Biochemist: The target is the acyl-CoA-binding (ACB) domain of a protein from Ecdysozoa, and the binder is a nanobody of 114 residues.

Target sequence: MGSAVEEAFEKSAADVRNLKSRPTDSELLEVYGLYKQATVGDNNEDAPRFLEFKAKSKWSAWKSYEGISKEEAMQKYTEKVQELVKKYGLT

Starting nanobody: DVQLQESGGGLVQAGGSLRLSCAASGSLSNIYYAGWWRQAPGKEREFVARITSLGATFLADSVKGRFTISIDSAENTLALQMNRLKPEDTAVYYCFAKFDRSYWGQGTQVTVSS

The two are predicted to dock like this:
Amino acid sequence: MGSAVEEAFEKSAADVRNLKSRPTDSELLEVYGLYKQATVGDNNEDAPRFLEFKAKSKWSAWKSYEGISKEEAMQKYTEKVQELVKKYGLT
Amino acid sequence: DVQLQESGGGLVQAGGSLRLSCAASGSLSNIYYAGWWRQAPGKEREFVARITSLGATFLADSVKGRFTISIDSAENTLALQMNRLKPEDTAVYYCFAKFDRSYWGQGTQVTVSS
């Protein structure tokens, strides 16, 4: 049995894959970091090496949410995806 | 090394407003996150608000709807707008920034009279 927060989160995860246009890199990083915080929790991985810019950006986005509860991360994720749906439209 | 310096604290009547500022010696655009923590006498330091490098904000439940956090990239300052202040908001407020390590300011006193 999923909570309302969990149900909205799962819907948002589906919606973000069906946007009519690709969000900016910053928007995608924010969504990624919140998704990881919501599903895994705090980022306890070692920072990737400098030469892997994409991996470092994702790592940093996730790290920036350390200490935020999974539930609060789900709520923020849903809010952000709803903004993206309004901005970009759904297929 | 990053140095953080708070300003804007003081005495205010309940229901009033204050704006705290935190000047940083290093670029705030390179943070993982920055924020404000506070410590009342006899209590542990507690979270108030944070903002991430991507602009996401989080506030403690006790201050949601009353406080707003922001970064001014041009001035390289972190701000906390505090509205509808209550006596229980009385504390020393600390600026905090997380880079590869944690940096704390010296704190600024906020006193809310009933």
């Amino acid at each position: 049995m999923g909570s309302a927060v969990e149900e909205a989160f799962e819907k948002s995860a589906a919606d973000v894959r069906n946007l009519k246009s690709r969000p900016t890199d910053s928007e995608l990083l924010e969504v990624y970091g919140l998704y990881k915080q919501a599903t895994v929790g705090d980022n306890n991985e070692d920072a990737p090496r400098f030469l892997e810019f994409k991996a470092k950006s994702k790592w940093s986005a996730w790290k920036s949410y350390e200490g935020i509860s999974k539930e609060e991360a789900m709520q923020k994720y849903t809010e952000k995806v709803q903004e993206l749906v309004k901005k970009y439209g759904l297929t | 090394d990053v140095q953080l310096q708070e300003s804007g604290g003081g005495l205010v009547q309940a229901g009033g407003s204050l704006r705290l500022s935190c000047a940083a010696s290093g670029s705030l655009s390179n943070i993982y996150y920055a924020g404000w923590w506070r410590q009342a006498p006899g209590k542990e330091r507690e979270f108030v608000a944070r903002i991430t490098s991507l602009g996401a904000t989080f506030l403690a439940d006790s201050v949601k709807g009353r406080f707003t956090i922001s970064i001014d990239s041009a001035e390289n300052t972190l701000a906390l707008q505090m509205n509808r202040l209550k006596p229980e908001d009385t504390a020393v407020y600390y600026c905090f920034a997380k880079f590869d390590r944690s940096y704390w300011g010296q704190g600024t006193q906020v006193t809310v009279s009933s």

Where on the target is the site?

Structural biologist: It is mostly helical, taking in target residues L29 and E30, the stretch from W59 to Y65, and E72, K76 and K80, along with a loop from E66 to I68. The nanobody starts out meeting it through CDR1 and CDR2. Numbering is sequential along each chain, not an antibody scheme. None of these binders has been made or tested, and both the structures and the binding effects are predictions.

Biochemist: What does Y32V do in the binder's CDR1?

Structural biologist: Y32 lies against target W59, K63 and S64. With valine, the design is predicted to bind more weakly than the start. V32 keeps K63 and S64 but loses W59. Elsewhere, binder K98 comes against target K63, and binder T57 loses its backbone hydrogen bond to target K76. Valine is probably too short to cover the surface the ring does.

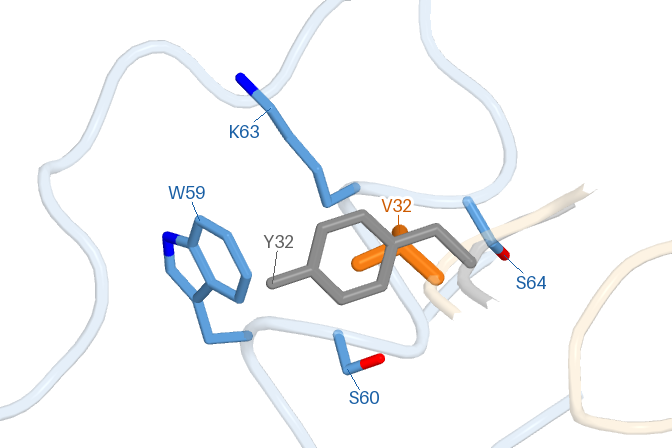
Y32V near target W59, S60, K63 and S64, with the old side chain gray, the new one orange and target residues blue. The close-ups each come from a single predicted structure, whose polar contacts are dashed; the description keeps to bonds found in a majority of the models.

Biochemist: And Y33L, next door?

Structural biologist: Binder Y33 contacts target S64 and E66 and hydrogen bonds to E66. Predicted affinity falls sharply, and no reliable pose emerges. Leucine has neither the ring nor the hydroxyl, so it is likely a poor partner for this polar patch.

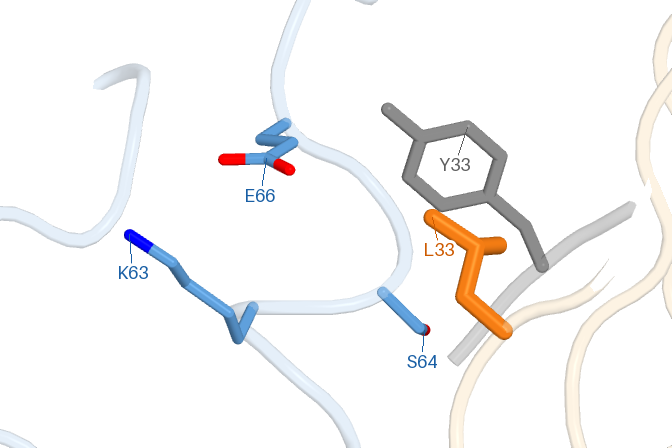
Y33L beside target K63, S64 and E66.

Biochemist: What about F58Y in CDR2?

Structural biologist: Binder F58 nestles among target Y65, I68, E72 and K76. The tyrosine version underperforms the start in silico. Of those four partners, Y58 retains only K76. The added hydroxyl may keep the ring from settling in the same place.

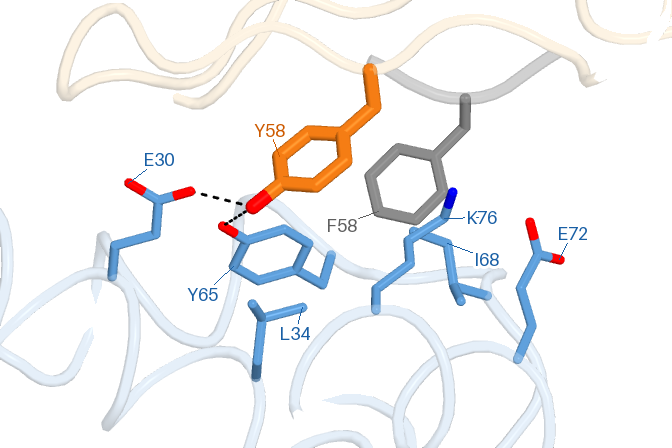
F58Y among target E30, L34, Y65, I68, E72 and K76.

Biochemist: How does A56Y fare in the same loop?

Structural biologist: Binder A56 touches only target Y65. This design is predicted to bind much more weakly, and its placement on the target is uncertain. I infer that a large aromatic ring overfills the space beside Y65.

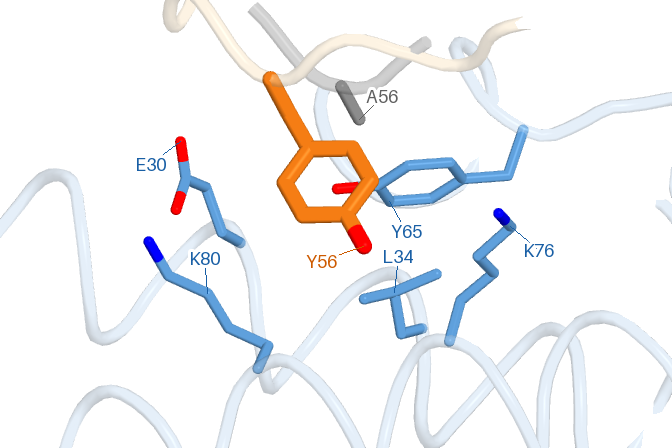
A56Y with target E30, L34, Y65, K76 and K80.

Biochemist: What happens with T52Q, also in CDR2?

Structural biologist: Binder T52 rests on target S64 and Y65. Predicted affinity is about unchanged, so threonine stays. Q52 keeps the Y65 contact and hydrogen bonds to both the side chain and backbone of S64, while binder Y33 loses touch with S64. The gains and the loss may cancel: extra hydrogen bonds need not pay off when those groups could also bond to water.

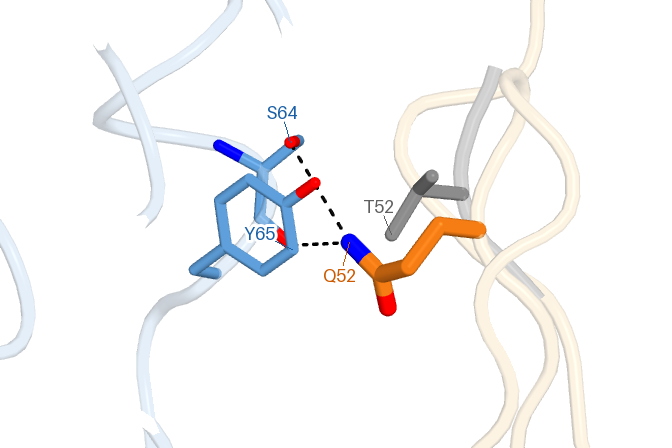
T52Q against target S64 and Y65.

Biochemist: And S53G, one position along?

Structural biologist: Binder S53 makes no consistent contact with the target. Predicted affinity increases, and this becomes the best design so far, so later changes are made on top of S53G. G53 has no consistent contact either, which leaves the gain unexplained by contacts. Glycine allows backbone angles that other residues disfavor and might let CDR2 settle more comfortably.

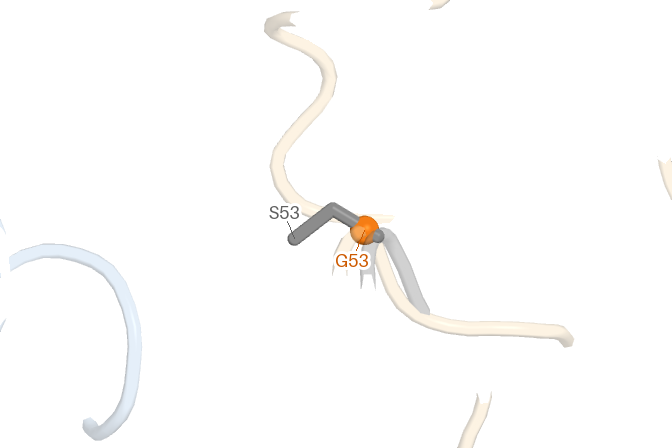
S53G, with no target residue close enough to be drawn.

Biochemist: With that glycine in place, what does R50S do?

Structural biologist: Binder R50, in CDR2, hydrogen bonds to the backbone of target S64 and E66 and leans on I68. Serine underperforms the best design so far by a wide margin in silico, with no dependable binding pose. It is presumably far too short to reach the backbone carbonyls that arginine engages.

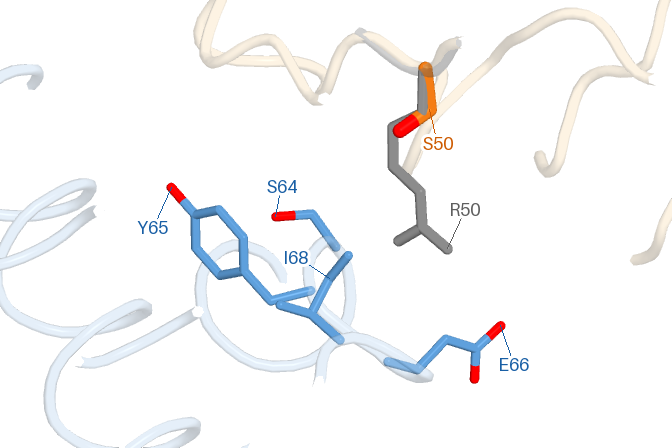
R50S laid onto the earlier design's pose, with target S64, Y65, E66 and I68.

Biochemist: And R50K?

Structural biologist: That replaces the same arginine, with its two backbone partners and its I68 contact. The design is predicted to bind more weakly, though the drop is smaller than with serine. K50 still hydrogen bonds to the backbone of S64 and E66 but no longer touches I68. A long, positive donor seems to do part of the job, and arginine's flat guanidinium group probably supplies the additional packing.

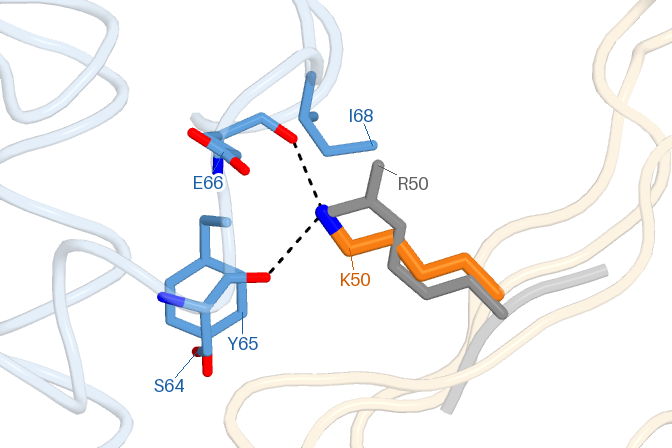
R50K with target S64, Y65, E66 and I68.

Biochemist: Back in CDR1, how about Y33V?

Structural biologist: It removes the tyrosine that touches target S64 and hydrogen bonds to E66. There is a large decrease in predicted affinity, and the complex has no trustworthy arrangement. Like leucine, valine offers the carboxylate no donor, and its shorter reach likely leaves a gap too.

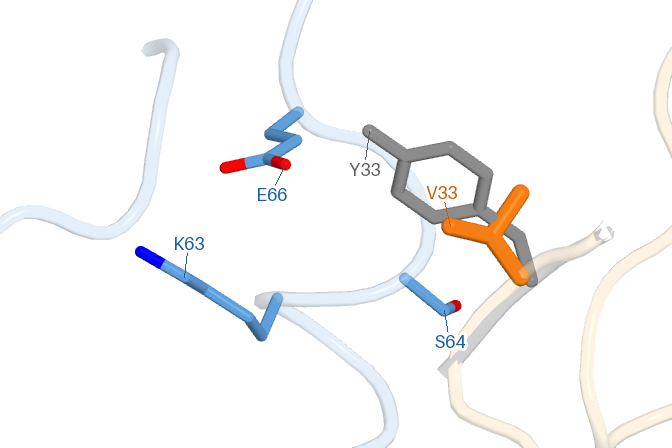
Y33V laid onto the earlier design's pose, near target K63, S64 and E66.

Biochemist: What does F58Y do now that the binder carries S53G?

Structural biologist: F58 still sits against target Y65, I68, E72 and K76, and predicted affinity falls with tyrosine here too. This time Y58 hydrogen bonds to target E30 and Y65 and lies against Y65 and K76, but loses I68 and E72. Other binder contacts also go: L54 with target E30, A56 with Y65, and the T57 backbone bond to K76. Satisfying the hydroxyl appears to cost the loop its fit.

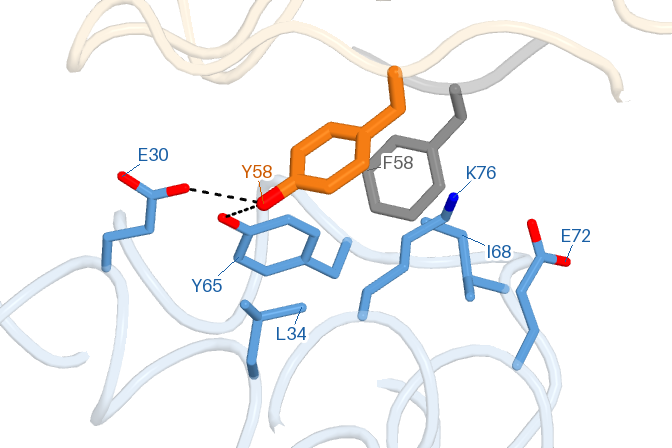
F58Y in the S53G background, with target E30, L34, Y65, I68, E72 and K76.

Biochemist: And F58L?

Structural biologist: Leucine takes the place of the ring lying among those same four target residues. The design is predicted to bind far more weakly, and no convincing pose is found. Being hydrophobic is apparently not enough, and the breadth and flatness of phenylalanine probably matter.

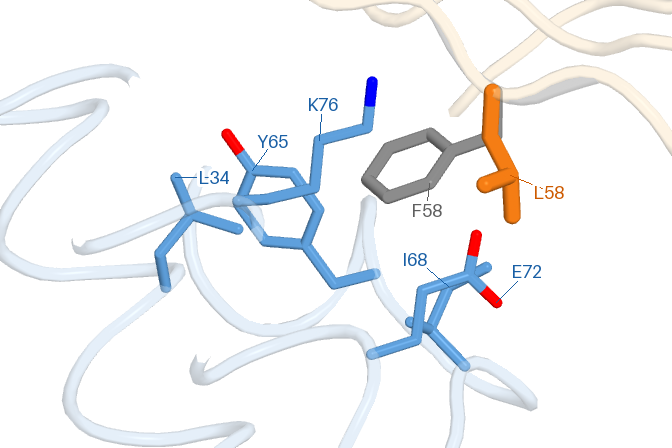
F58L laid onto the earlier design's pose, among target L34, Y65, I68, E72 and K76.

Biochemist: What comes of Y33T?

Structural biologist: The starting point is again the binder tyrosine's contact with target S64 and its bond to E66. Threonine underperforms badly in silico, leaving the binding mode unresolved. It has a hydroxyl, but much closer to the backbone. Taken with leucine and valine, this suggests the position needs tyrosine's reach and ring, although these changes don't separate the value of the ring from that of the hydrogen bond.

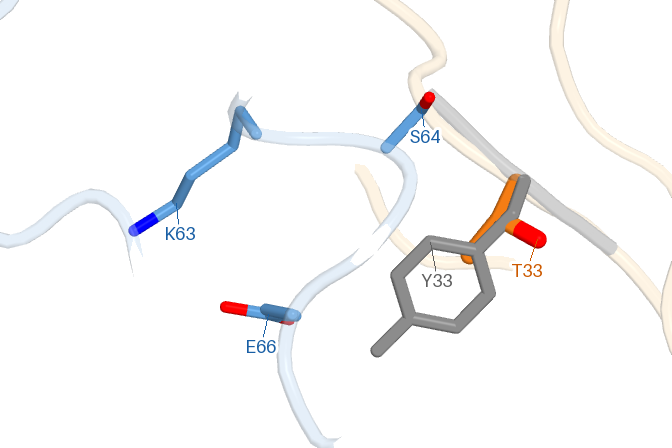
Y33T laid onto the earlier design's pose, near target K63, S64 and E66.

Biochemist: What about F58E?

Structural biologist: The phenylalanine's partners include charged target residues, E72 and K76, as well as Y65 and I68. Predicted affinity decreases steeply, without a credible pose. Glutamate could in principle pair with K76, but it would also bring negative charge near E72 and give up the ring's packing on Y65 and I68, which likely matters more.

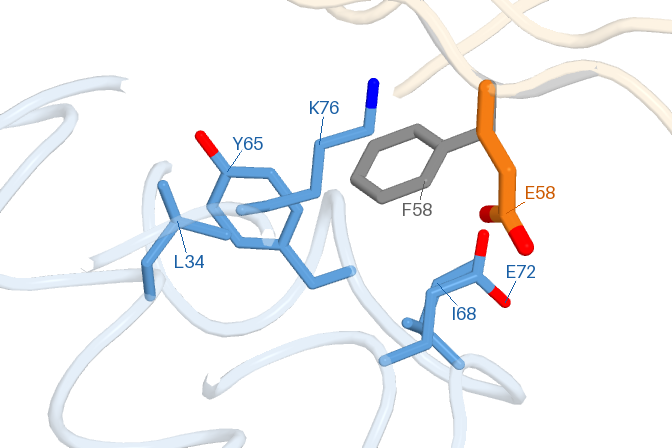
F58E laid onto the earlier design's pose, among target L34, Y65, I68, E72 and K76.

Biochemist: Over in CDR3, what does K98R do?

Structural biologist: Binder K98 only grazes target E66. With arginine, the design is predicted to bind more tightly, making S53G/K98R the best design so far. R98 forms a salt bridge with E66, though it also comes close to the positive charge of target K63. Its longer reach and broader charged group probably engage E66 well enough to outweigh that repulsion.

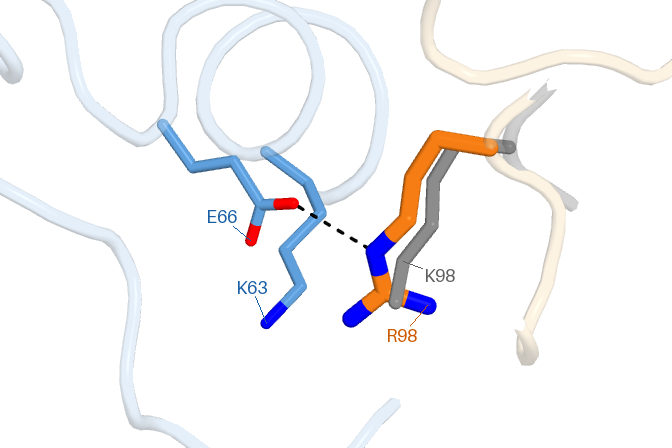
K98R near target K63 and E66.

Biochemist: On that background, how does Y32R go?

Structural biologist: Here binder Y32 covers target W59, S60, K63 and S64. Predicted affinity falls a long way, and the nanobody has no well-defined position on the target. Arginine would put positive charge beside K63, which already has binder R98 nearby. Since valine also underperforms in silico, loss of the aromatic ring is a plausible common cause.

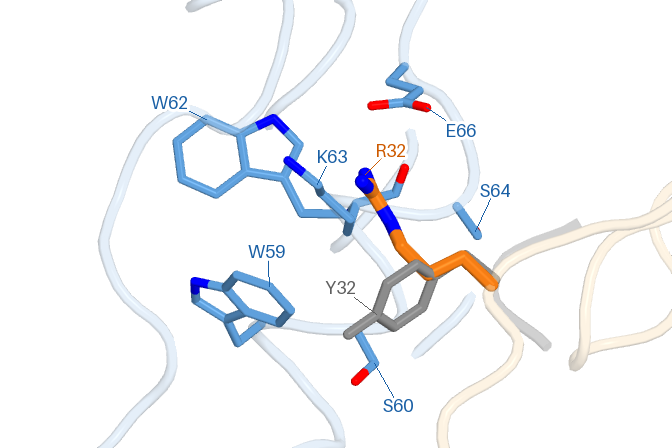
Y32R laid onto the earlier design's pose, with target W59, S60, W62, K63, S64 and E66.

Biochemist: And N30F, also in CDR1?

Structural biologist: Binder N30 has no stable contact with the target. The phenylalanine design is predicted to bind much more weakly. F30 merely brushes target E52, outside the main site, so its contacts don't account for the size of the loss. The bulky ring may disturb the shape of CDR1 or the way the nanobody docks.

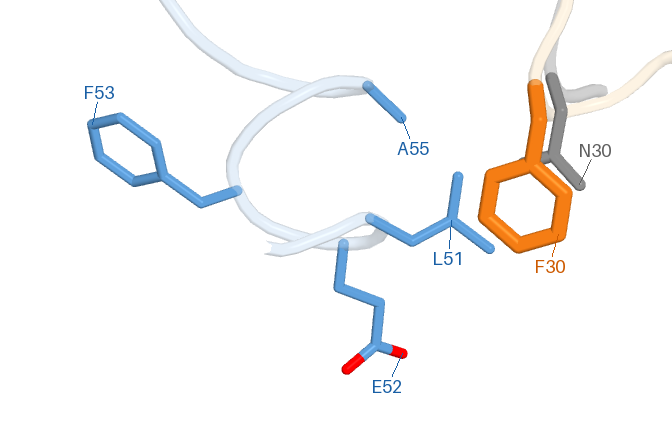
N30F near target L51, E52, F53 and A55.

Biochemist: What does A56V do in CDR2?

Structural biologist: The binder's alanine has just its one contact, with target Y65. Valine outperforms the best design so far in silico and is kept. V56 retains Y65 and also reaches target E30, K76 and K80. Two extra methyl groups seem to fill the available space, probably against the hydrocarbon parts of those charged side chains, where tyrosine appears too large.

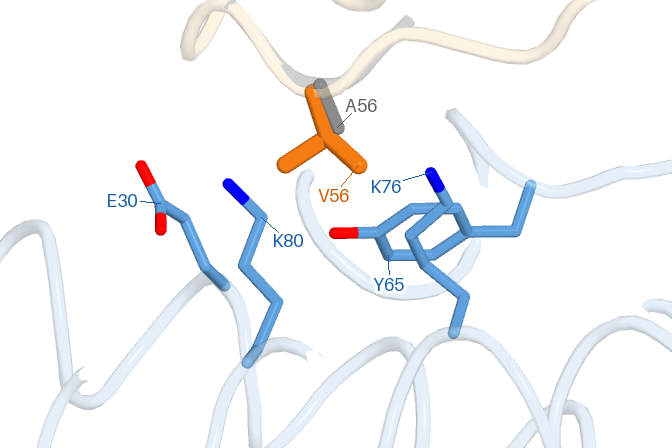
A56V among target E30, Y65, K76 and K80.

Biochemist: Which design comes out best overall?

Structural biologist: The one carrying S53G/A56V/K98R. It is predicted to bind far more tightly than the start, and its interface is modelled with confidence.

Final nanobody: DVQLQESGGGLVQAGGSLRLSCAASGSLSNIYYAGWWRQAPGKEREFVARITGLGVTFLADSVKGRFTISIDSAENTLALQMNRLKPEDTAVYYCFARFDRSYWGQGTQVTVSS

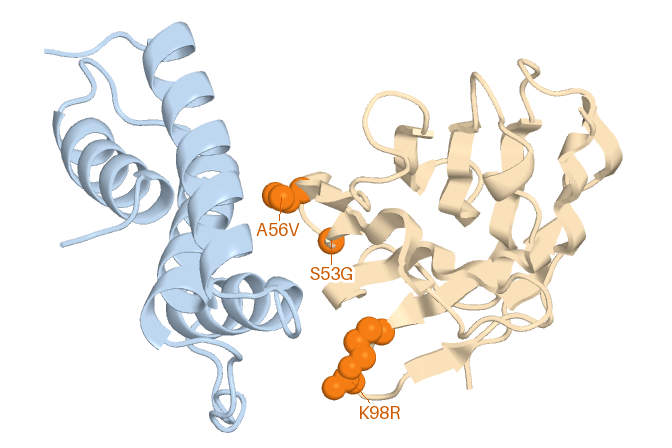
The whole final complex, with the target pale blue, the binder pale orange and the side chains that differ from the start as orange spheres.

Biochemist: So what does this target want from a binder?

Structural biologist: The predictions favor three aromatic side chains on the binder: Y32 over target W59, K63 and S64, Y33 hydrogen bonding to E66, and F58 against Y65, I68, E72 and K76. They favor arginine over lysine at binder position 50, for the backbone of S64 and E66 plus I68, and at 98, for a salt bridge to E66. Position 56 suits a compact hydrophobic residue, valine, and 53 suits glycine, for reasons the contacts don't show. Position 52 accepts threonine or glutamine. Binder L54, on target L29 and E30, and the T57 backbone bond to K76 complete the interface, though neither residue is varied.

The predictions argue against non-aromatic replacements at binder positions 32, 33 and 58, a hydroxyl on the ring at 58, a short side chain at 50, and bulky rings at 30 or 56. They favor keeping the anchoring side chains and making modest changes around them.